# A helical minibinder against an HxlR family regulator

The starting design is a 70-residue, three-helix binder laid against an HxlR family transcriptional regulator from Bacillota.

Target: MERNAASVRAADERLDALLGHRGAATVSLLFALSDGAKRFGVLRSQMGRMSQKTLVAELRALEQLGAVERIVFAEIPPRVEYSLTAAGEELVPLLRAVETWCARRTGRVE

Starting binder: MIEELRRALEEIRAYAERYPGSPASELLELIIELLEGEYEDVIENGEDDPEEARELLEIFRGFERFIRRQ

Computed backbone of the complex, before any changes:
């Protein structure tokens, strides 16, 4: 019953660290872009409680990482969308693999 | 296999250290901390589950490929 409890707690704590306030927001944003480019307003509505300031900072961080690109369409007024780069498309399955790894370790105790 | 895990971790860490304090670096640091913990668990358990070591190495290699494309 309690034999693997310590291992389960350790894996959960590590997953929470990755998926904490900053990490969870970043991962959720990458997952939100995994099915296509989106406008800022759509991303904000999908991120729920994330502030506009936080969303801007997270998108900027993902641009610096090379995972996201900001696309400006020359319209009047300009339309801006965010999309995964090829690198970002590779990063998504890596993050899902980490998520699965952590879940598998917690699920072992069952 | 353990040496491959160590080298992969060092490469990911070196990337994060090149851009300290940036939001991208913070995400990689969180991932590194998680993966270091799992690496230490694999080391402590030795040969208990070689499939676990292989799976972790594949995750590390994925991040190495991502970093190299930057």
């Amino acid at each position: 019953m309690e034999r693997n409890a310590a291992s389960v707690r350790a894996a959960d704590e590590r997953l929470d660290a990755l998926l904490g306030h900053r990490g969870a927001a970043t991962v959720s944003l990458l997952f939100a872009l995994s099915d296509g480019a989106k406008r800022f307003g759509v991303l904000r509505s999908q991120m729920g409680r994330m502030s506009q300031k936080t969303l801007v900072a997270e998108l900027r961080a993902l641009e610096q990482l090379g995972a996201v690109e900001r696309i400006v369409f020359a319209e009047i007024p300009p339309r801006v969308e965010y999309s995964l780069t090829a690198a970002g498309e590779e990063l998504v399955p890596l993050l899902r693999a980490v998520e699965t790894w952590c879940a598998r370790r917690t699920g072992r105790v069952e | 296999m353990i040496e491959e895990l160590r080298r992969a971790l060092e490469e990911i860490r070196a990337y994060a250290e090149r851009y300290p304090g940036s939001p991208a670096s913070e995400l990689l640091e969180l991932i590194i901390e998680l993966l270091e913990g799992e690496y230490e668990d694999v080391i402590e358990n030795g040969e208990d589950d070689p499939e676990e070591a292989r799976e972790l190495l594949e995750i590390f290699r994925g991040f190495e490929r991502f970093i190299r494309r930057q």

The binder's second helix runs from the target's Arg22 and Thr26 to its Cys102 and Arg105. The third covers the target's Leu91, Leu94, Val98 and Trp101, and a binder loop rests against the target's Ala61 and Leu65.

These structures, and the binding verdicts drawn from them, are all computed, not measured. Mutations are always in the binder, and each mutant is compared with the reference, the best design so far.

## The loops and the ends of the helices

Does S22M+A24G+R69K+Q70L bind less well than the starting design? Ser22 has no steady partner, Ala24 rests on the target's Leu65, Arg69 pairs with its Glu90, and Gln70 grazes its Leu65 and Ala87.

Prediction: no, it binds better, and becomes the reference. Lys69 keeps the salt bridge and adds the target's Ala87, while Leu70 settles against its Leu65 and Gly66. Met22 and Gly24 make only light contact. Better nonpolar coverage may explain the gain, though no mutation is isolated.

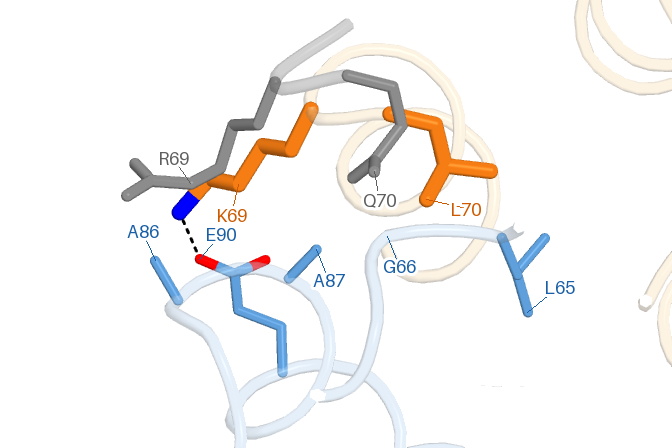
R69K and Q70L, with old side chains gray and new ones orange, beside the target's Leu65, Gly66, Ala87 and Glu90 in blue. Here and below, any dashes link polar atoms that lie close in one sampled model; a bond that most other predictions lack is treated as absent in the text.

Is there any benefit from P20R+E52A+A53I? Of these, only Glu52 engages the target, lying against Trp101 and pairing with Arg105.

Prediction: yes, a benefit, and all three mutations carry forward. Ala52 merely brushes the target's Trp101, the other two have no steady partners, and the binder's Asp41 also loses its bridge to the target's Arg105. The contacts do not explain this gain.

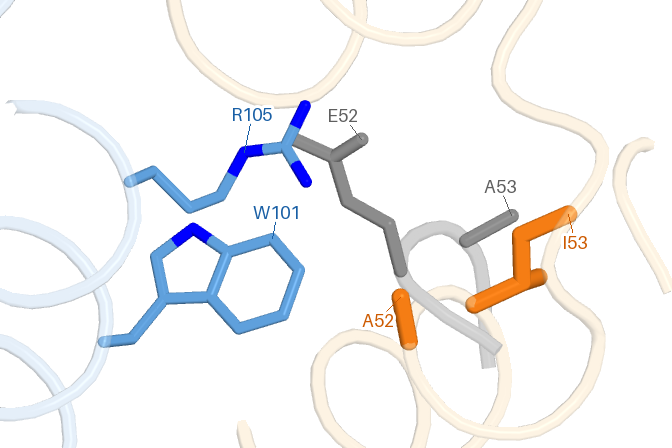
E52A and A53I with the target's Trp101 and Arg105.

Is Y19F+G24Q+L30F+F66Y better, worse or a tie? Tyr19 and, lightly, Gly24 meet the target's Leu65. The binder's Leu30 covers the target's Ala17, Leu18 and Arg22, and Phe66 its Ala87 and Leu91.

Prediction: far worse. The binder shifts, Phe19 and Gln24 lose touch, and Phe30 moves to the target's Thr26 and Val27. Tyr66 gains a hydrogen bond to the backbone of the target's Ala87, which apparently cannot offset the loosened grip around its Leu65.

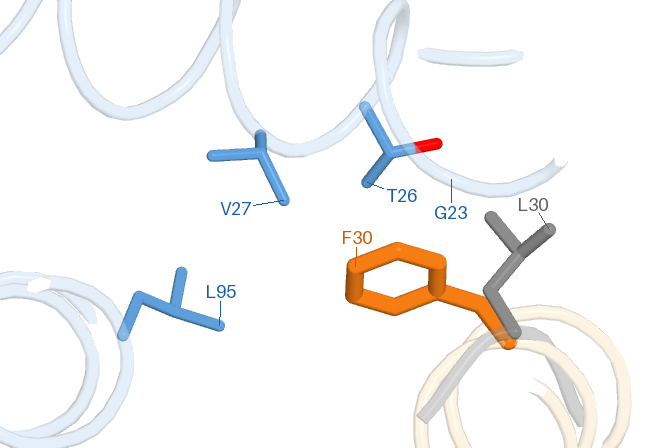
L30F, with the old binder laid onto the new pose, near the target's Gly23, Thr26 and Val27.

Suppose only improvements are worth making: does Y19I+L57A+I67M qualify? Tyr19 leans on the target's Leu65, while Leu57 and Ile67 have no steady target contact.

Prediction: it does not; binding goes down. None of the new side chains holds the target, and the pose shifts again. Isoleucine may be too short to replace tyrosine, or the other mutations may disturb the binder's own packing.

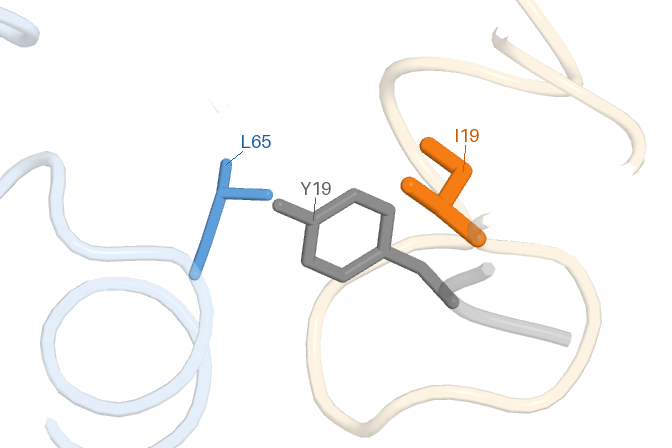
Y19I beside the target's Leu65.

## The second helix and the face around Trp101

Should we worry about L27F+L30M+E38G? The binder's Leu27 touches the target's Thr26, and its Leu30 covers the target's Ala17, Leu18 and Arg22. Glu38 pairs with the target's Arg14 and hydrogen-bonds to its Trp101.

Prediction: yes, binding worsens. Phe27 reaches more of the target, but Met30 moves to the target's Leu19 and Gly23, and Gly38 hardly meets its Trp101. The binder's Leu34 and Asp41 also release the target's Arg14. Glycine probably leaves a gap and may weaken the helix.

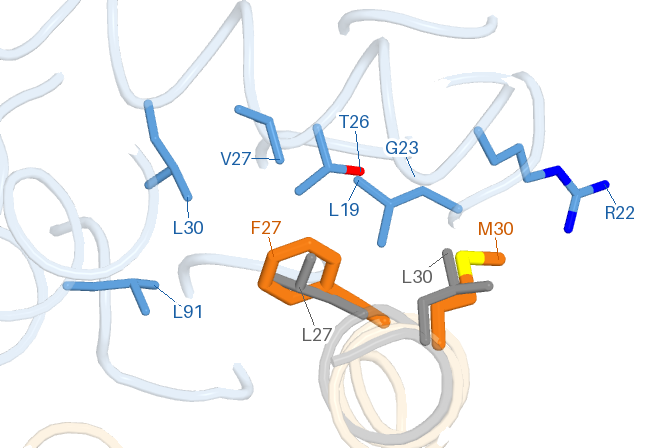
L27F and L30M among the target's Leu19, Gly23, Thr26, Val27 and Leu30.

Does G37E+A52W+E55F+L56I bind less well than the reference? Gly37 grazes the target's Arg14. The other three border its Trp101, Ala52 only lightly, and Glu55 also pairs with its Arg104.

Prediction: yes, less well. Trp52 lies against the target's Trp101 and Arg104, but Phe55 and Ile56 make only glancing contacts. Glu37 brushes the target's Leu18 instead of Arg14, and the binder's Glu38 loses its bridge to that arginine. The added bulk may unseat the helices.

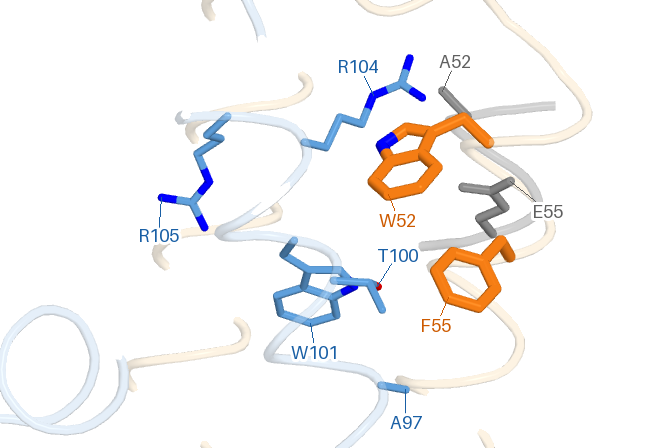
E55F and A52W around the target's Trp101 and Arg104.

Does G37E+N45H+L70N bring any benefit? Gly37 lies near the target's Arg14, Asn45 hydrogen-bonds to its Ser7, and Leu70 covers its Leu65 and Gly66.

Prediction: none; it is a large liability. His45 has no steady partner, and polar Asn70 leaves the nonpolar patch. As in the previous mutant with Glu37, the binder's Leu34 loses the target's Arg14 and Leu15, suggesting that a side chain at 37 crowds this spot.

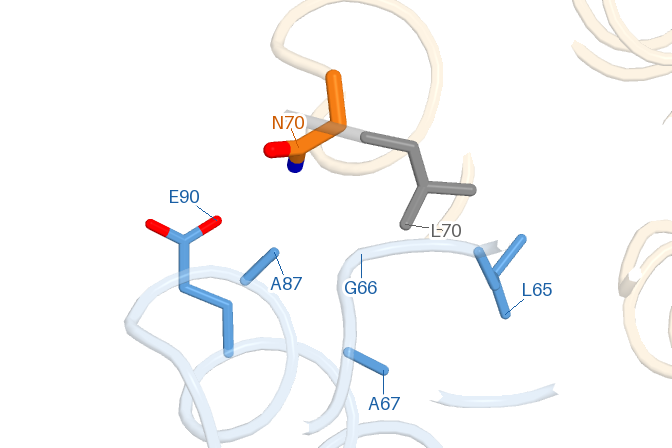
L70N near the target's Leu65, Gly66, Ala87 and Glu90.

How should we tag L30F+E38R: better, worse or tie? The binder's Leu30 sits against the target's Ala17, Leu18 and Arg22, and Glu38 links the target's Arg14 and Trp101.

Prediction: a tie, so the reference stays. Phe30 finds the target's Gly23 and Val27. Arg38 lies along its Val98, Trp101 and Cys102, while the binder's Asp41 switches from the target's Arg14 to Arg105. New contacts seem to balance lost ones, so the salt bridge at 38 is not indispensable.

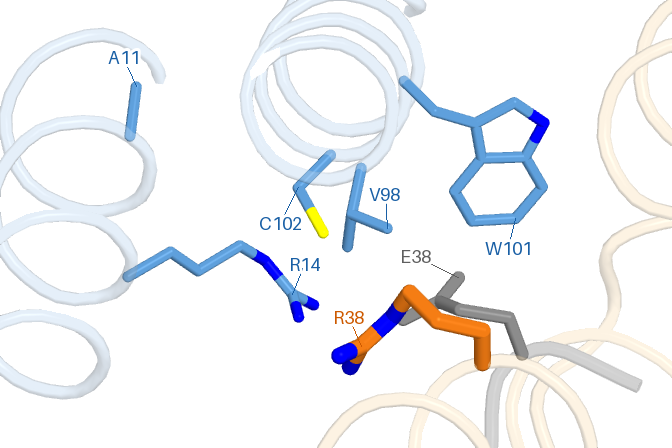
E38R among the target's Arg14, Val98, Trp101 and Cys102.

Would E38F+D41S+N45Y+E47I earn a place on a budget reserved for improvements? Glu38 and Asp41 pair with the target's Arg14, Asn45 bonds to its Ser7, and Glu47 pairs with its Arg105.

Prediction: no, binding falls. Phe38 reaches the same three target residues as Arg38 did, but Ser41, Tyr45 and Ile47 hold nothing steadily. Removing three acids beside the target's arginines probably costs more than the ring returns.

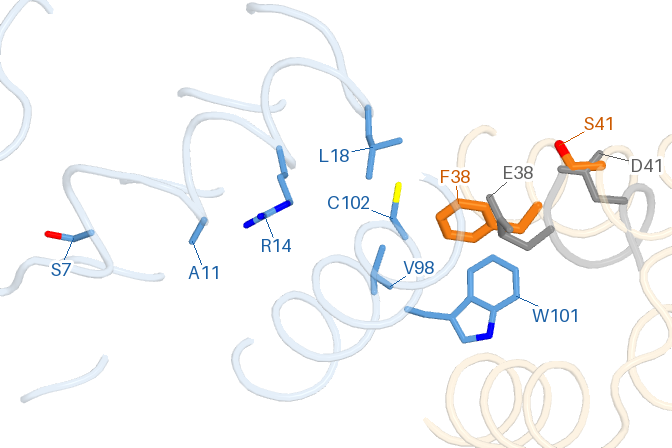
E38F and D41S with the target's Ser7, Arg14, Val98, Trp101 and Cys102.

## The leucine patches and the polar rim

Might L28T+E38Q+F66E wreck binding? Leu28 rests on the target's Leu65, Glu38 engages its Arg14 and Trp101, and Phe66 covers its Ala87 and Leu91.

Prediction: yes, binding worsens sharply. Thr28 only skims the target's Leu65, and Gln38 trades its partners for the target's Cys102. Glu66 brings a negative charge close to the target's Glu90, so repulsion likely compounds the lost nonpolar contact.

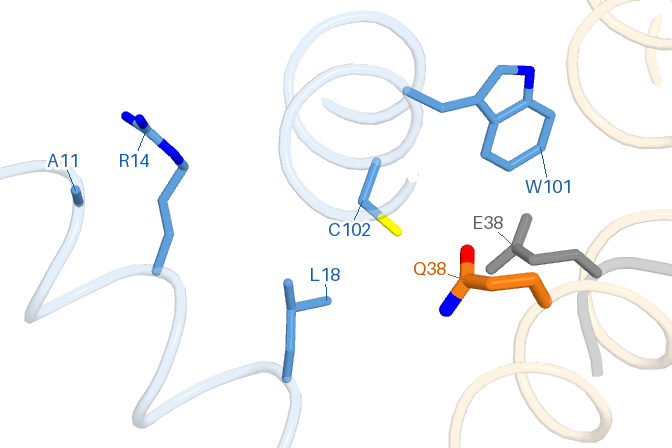
E38Q near the target's Arg14, Trp101 and Cys102.

Is D41T+E47I+G62A+F66Y a weaker binder than the reference? Asp41 and Glu47 pair with the target's Arg14 and Arg105 respectively, Gly62 grazes its Leu94, and Phe66 lies over its Ala87 and Leu91.

Prediction: yes, far weaker. Both salt bridges vanish and the pose shifts, although Ala62 and Tyr66 meet the target's Leu94. Both Tyr66 mutants shift, hinting that the hydroxyl fits poorly, but the missing acids could matter as much.

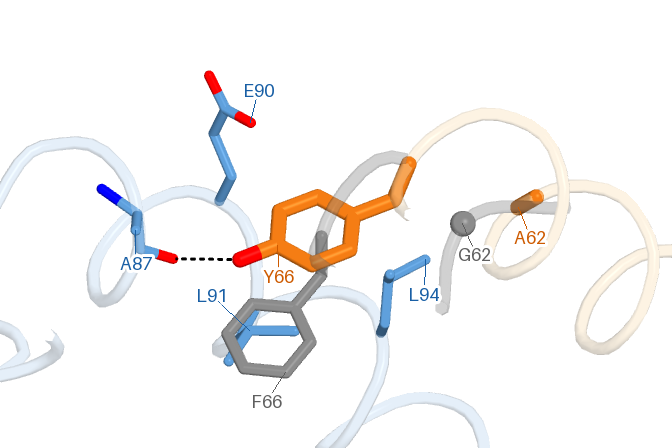
F66Y and G62A beside the target's Ala87, Leu91 and Leu94.

Is anything gained by R13K+N45E? The binder's Arg13 has no steady partner, and Asn45 hydrogen-bonds to the target's Ser7.

Prediction: yes, binding improves, and this mutant becomes the reference. Glu45 keeps the hydrogen bond and adds a salt bridge to the target's Arg105. Since Lys13 makes no steady contact, the new charge pair is the likelier cause, though neither mutation is tried alone.

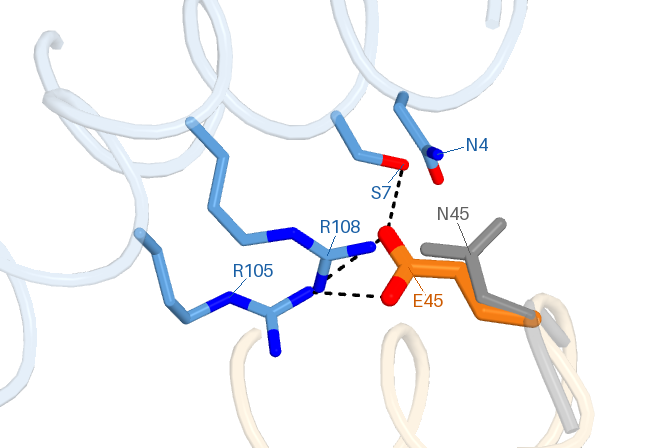
N45E with the target's Ser7 and Arg105.

Better, worse or tie for S25T+E51A? Neither Ser25 nor Glu51 steadily touches the target.

Prediction: worse. The replacements make no steady contact either, yet the binder's Tyr19 and Leu28 lose the target's Leu65, and its Pro23 loses the target's Ala61. The effect seems indirect, perhaps because branched threonine alters the start of the second helix.

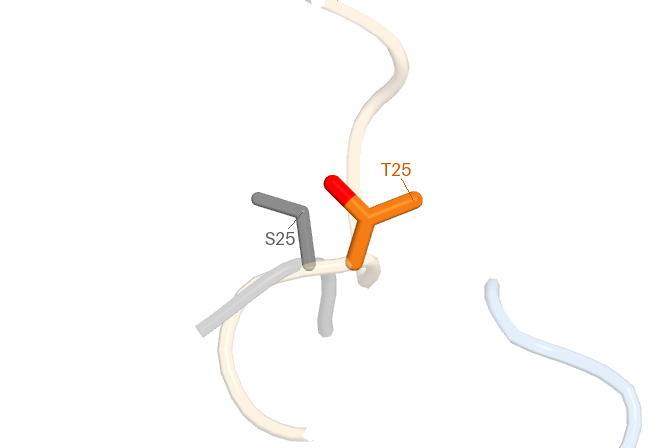
S25T, with no target residue close enough to be drawn.

## The middle of the interface

If only stronger binders count, does L34S+E55Y+F66L qualify? Leu34 nestles among the target's Arg14, Leu15, Leu18, Val98 and Cys102. Glu55 meets its Trp101 and Arg104, and Phe66 its Ala87 and Leu91.

Prediction: it does not; binding drops steeply. Leu66 keeps the old partners, and Tyr55 swaps a salt bridge for a hydrogen bond to the backbone of the target's Ala97. Small, polar Ser34 makes only faint contacts, probably leaving a largely hydrophobic pocket unfilled.

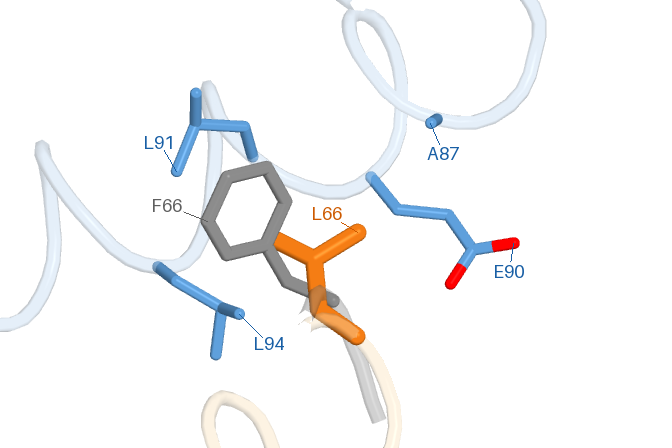
F66L against the target's Ala87, Leu91 and Leu94.

Is E26D+L34Q+D41L+F63L cause for concern? Glu26 and Asp41 pair with the target's Arg22 and Arg14 respectively, Leu34 fills the pocket just described, and Phe63 spans the target's Leu91, Leu94 and Val98.

Prediction: yes, binding is much worse. Both salt bridges go, shorter Asp26 apparently falling out of reach. Gln34 meets only the target's Leu19, and Leu63 only its Leu94. Charge pairing and nonpolar fit suffer together, so the blame cannot be divided.

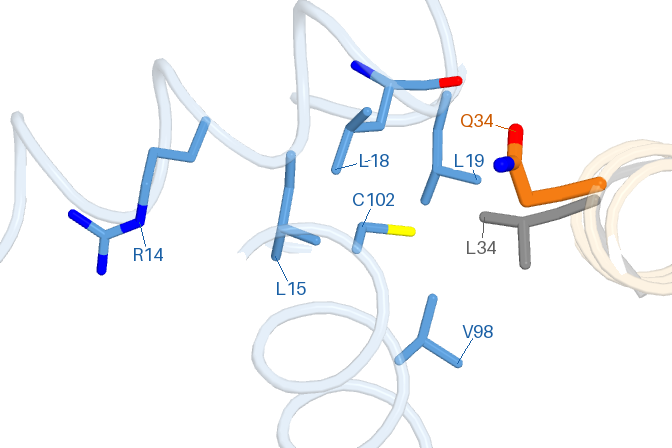
L34Q among the target's Arg14, Leu15, Leu18, Leu19, Val98 and Cys102.

Does I2M+G37R bind less well than the reference? Ile2 has no steady partner, while the backbone of Gly37 now hydrogen-bonds to the target's Arg14.

Prediction: yes, less well. Met2 stays out of contact, and Arg37 loses the hydrogen bond and just brushes the target's Leu18. Mutants with either charge at 37 fare worse, which points to lack of room more than charge.

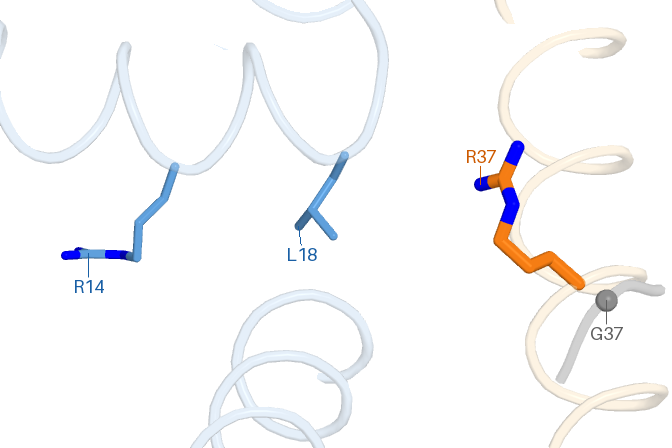
G37R beside the target's Arg14 and Leu18.

Is there a benefit from E26I+L30I+A52S+R65K? Glu26 pairs with the target's Arg22, and the binder's Leu30 covers the target's Ala17, Leu18 and Arg22. Ala52 touches the target's Trp101, and Arg65 grazes its Glu90.

Prediction: none; it is a serious liability. Ser52 keeps its contact and Lys65 loses a faint one. Ile26 cannot form the salt bridge, and Ile30 moves to the target's Leu19. Losing both holds around the target's Arg22 plausibly loosens the second helix.

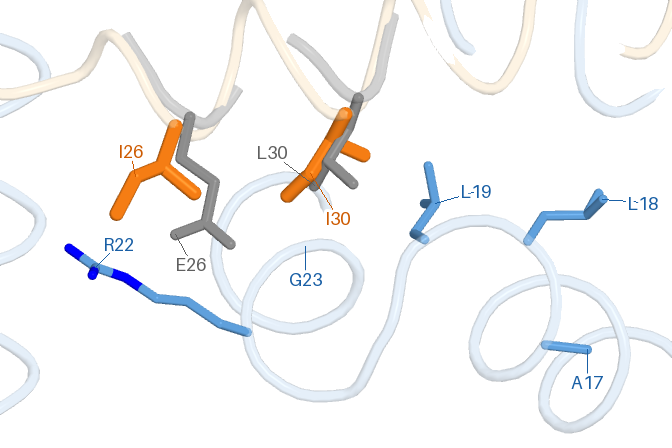
L30I and E26I near the target's Ala17, Leu18, Leu19 and Arg22.

## What this target wants

The best design overall carries S22M+A24G+R69K+Q70L, P20R+E52A+A53I and R13K+N45E. It is predicted to bind far better than the start, with a confidently modelled interface.

Final binder: MIEELRRALEEIKAYAERYRGMPGSELLELIIELLEGEYEDVIEEGEDDPEAIRELLEIFRGFERFIRKL

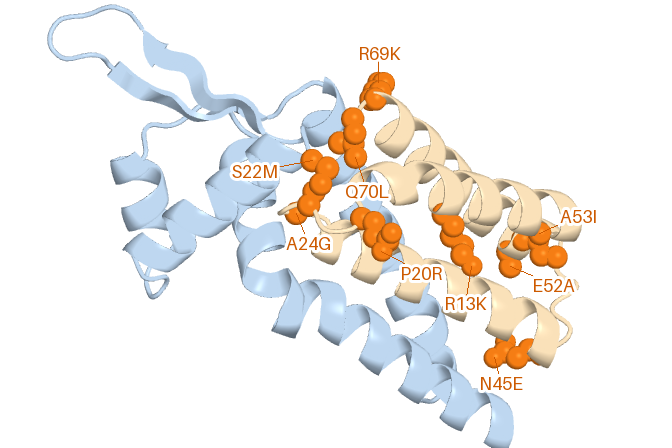
The final complex, target pale blue and binder pale orange, with side chains that differ from the start as orange spheres.

The predictions favor a nonpolar centre: the binder's Leu34 in the pocket between the target's Leu18 and Val98, Ile59 against its Trp101, and Phe63 and Phe66 over its Leu91. The binder's Tyr19, Leu28 and Leu70 cover the target's Leu65.

Around that centre they favor complementary charges. The binder's Glu26 and Glu33 face the target's Arg22, its Glu38, Asp41 and Glu45 serve the target's Arg14 and Arg105, Glu55 meets the target's Arg104, and Lys69 meets the target's Glu90. Binder positions 30 and 38 allow some latitude, since phenylalanine and arginine together tie with leucine and glutamate.

Although these lessons come from combined mutations, the predictions argue against polar residues at binder positions 34 and 70, an acid at 66, anything bulky in place of Gly37, and stripping the acids that face the target's arginines.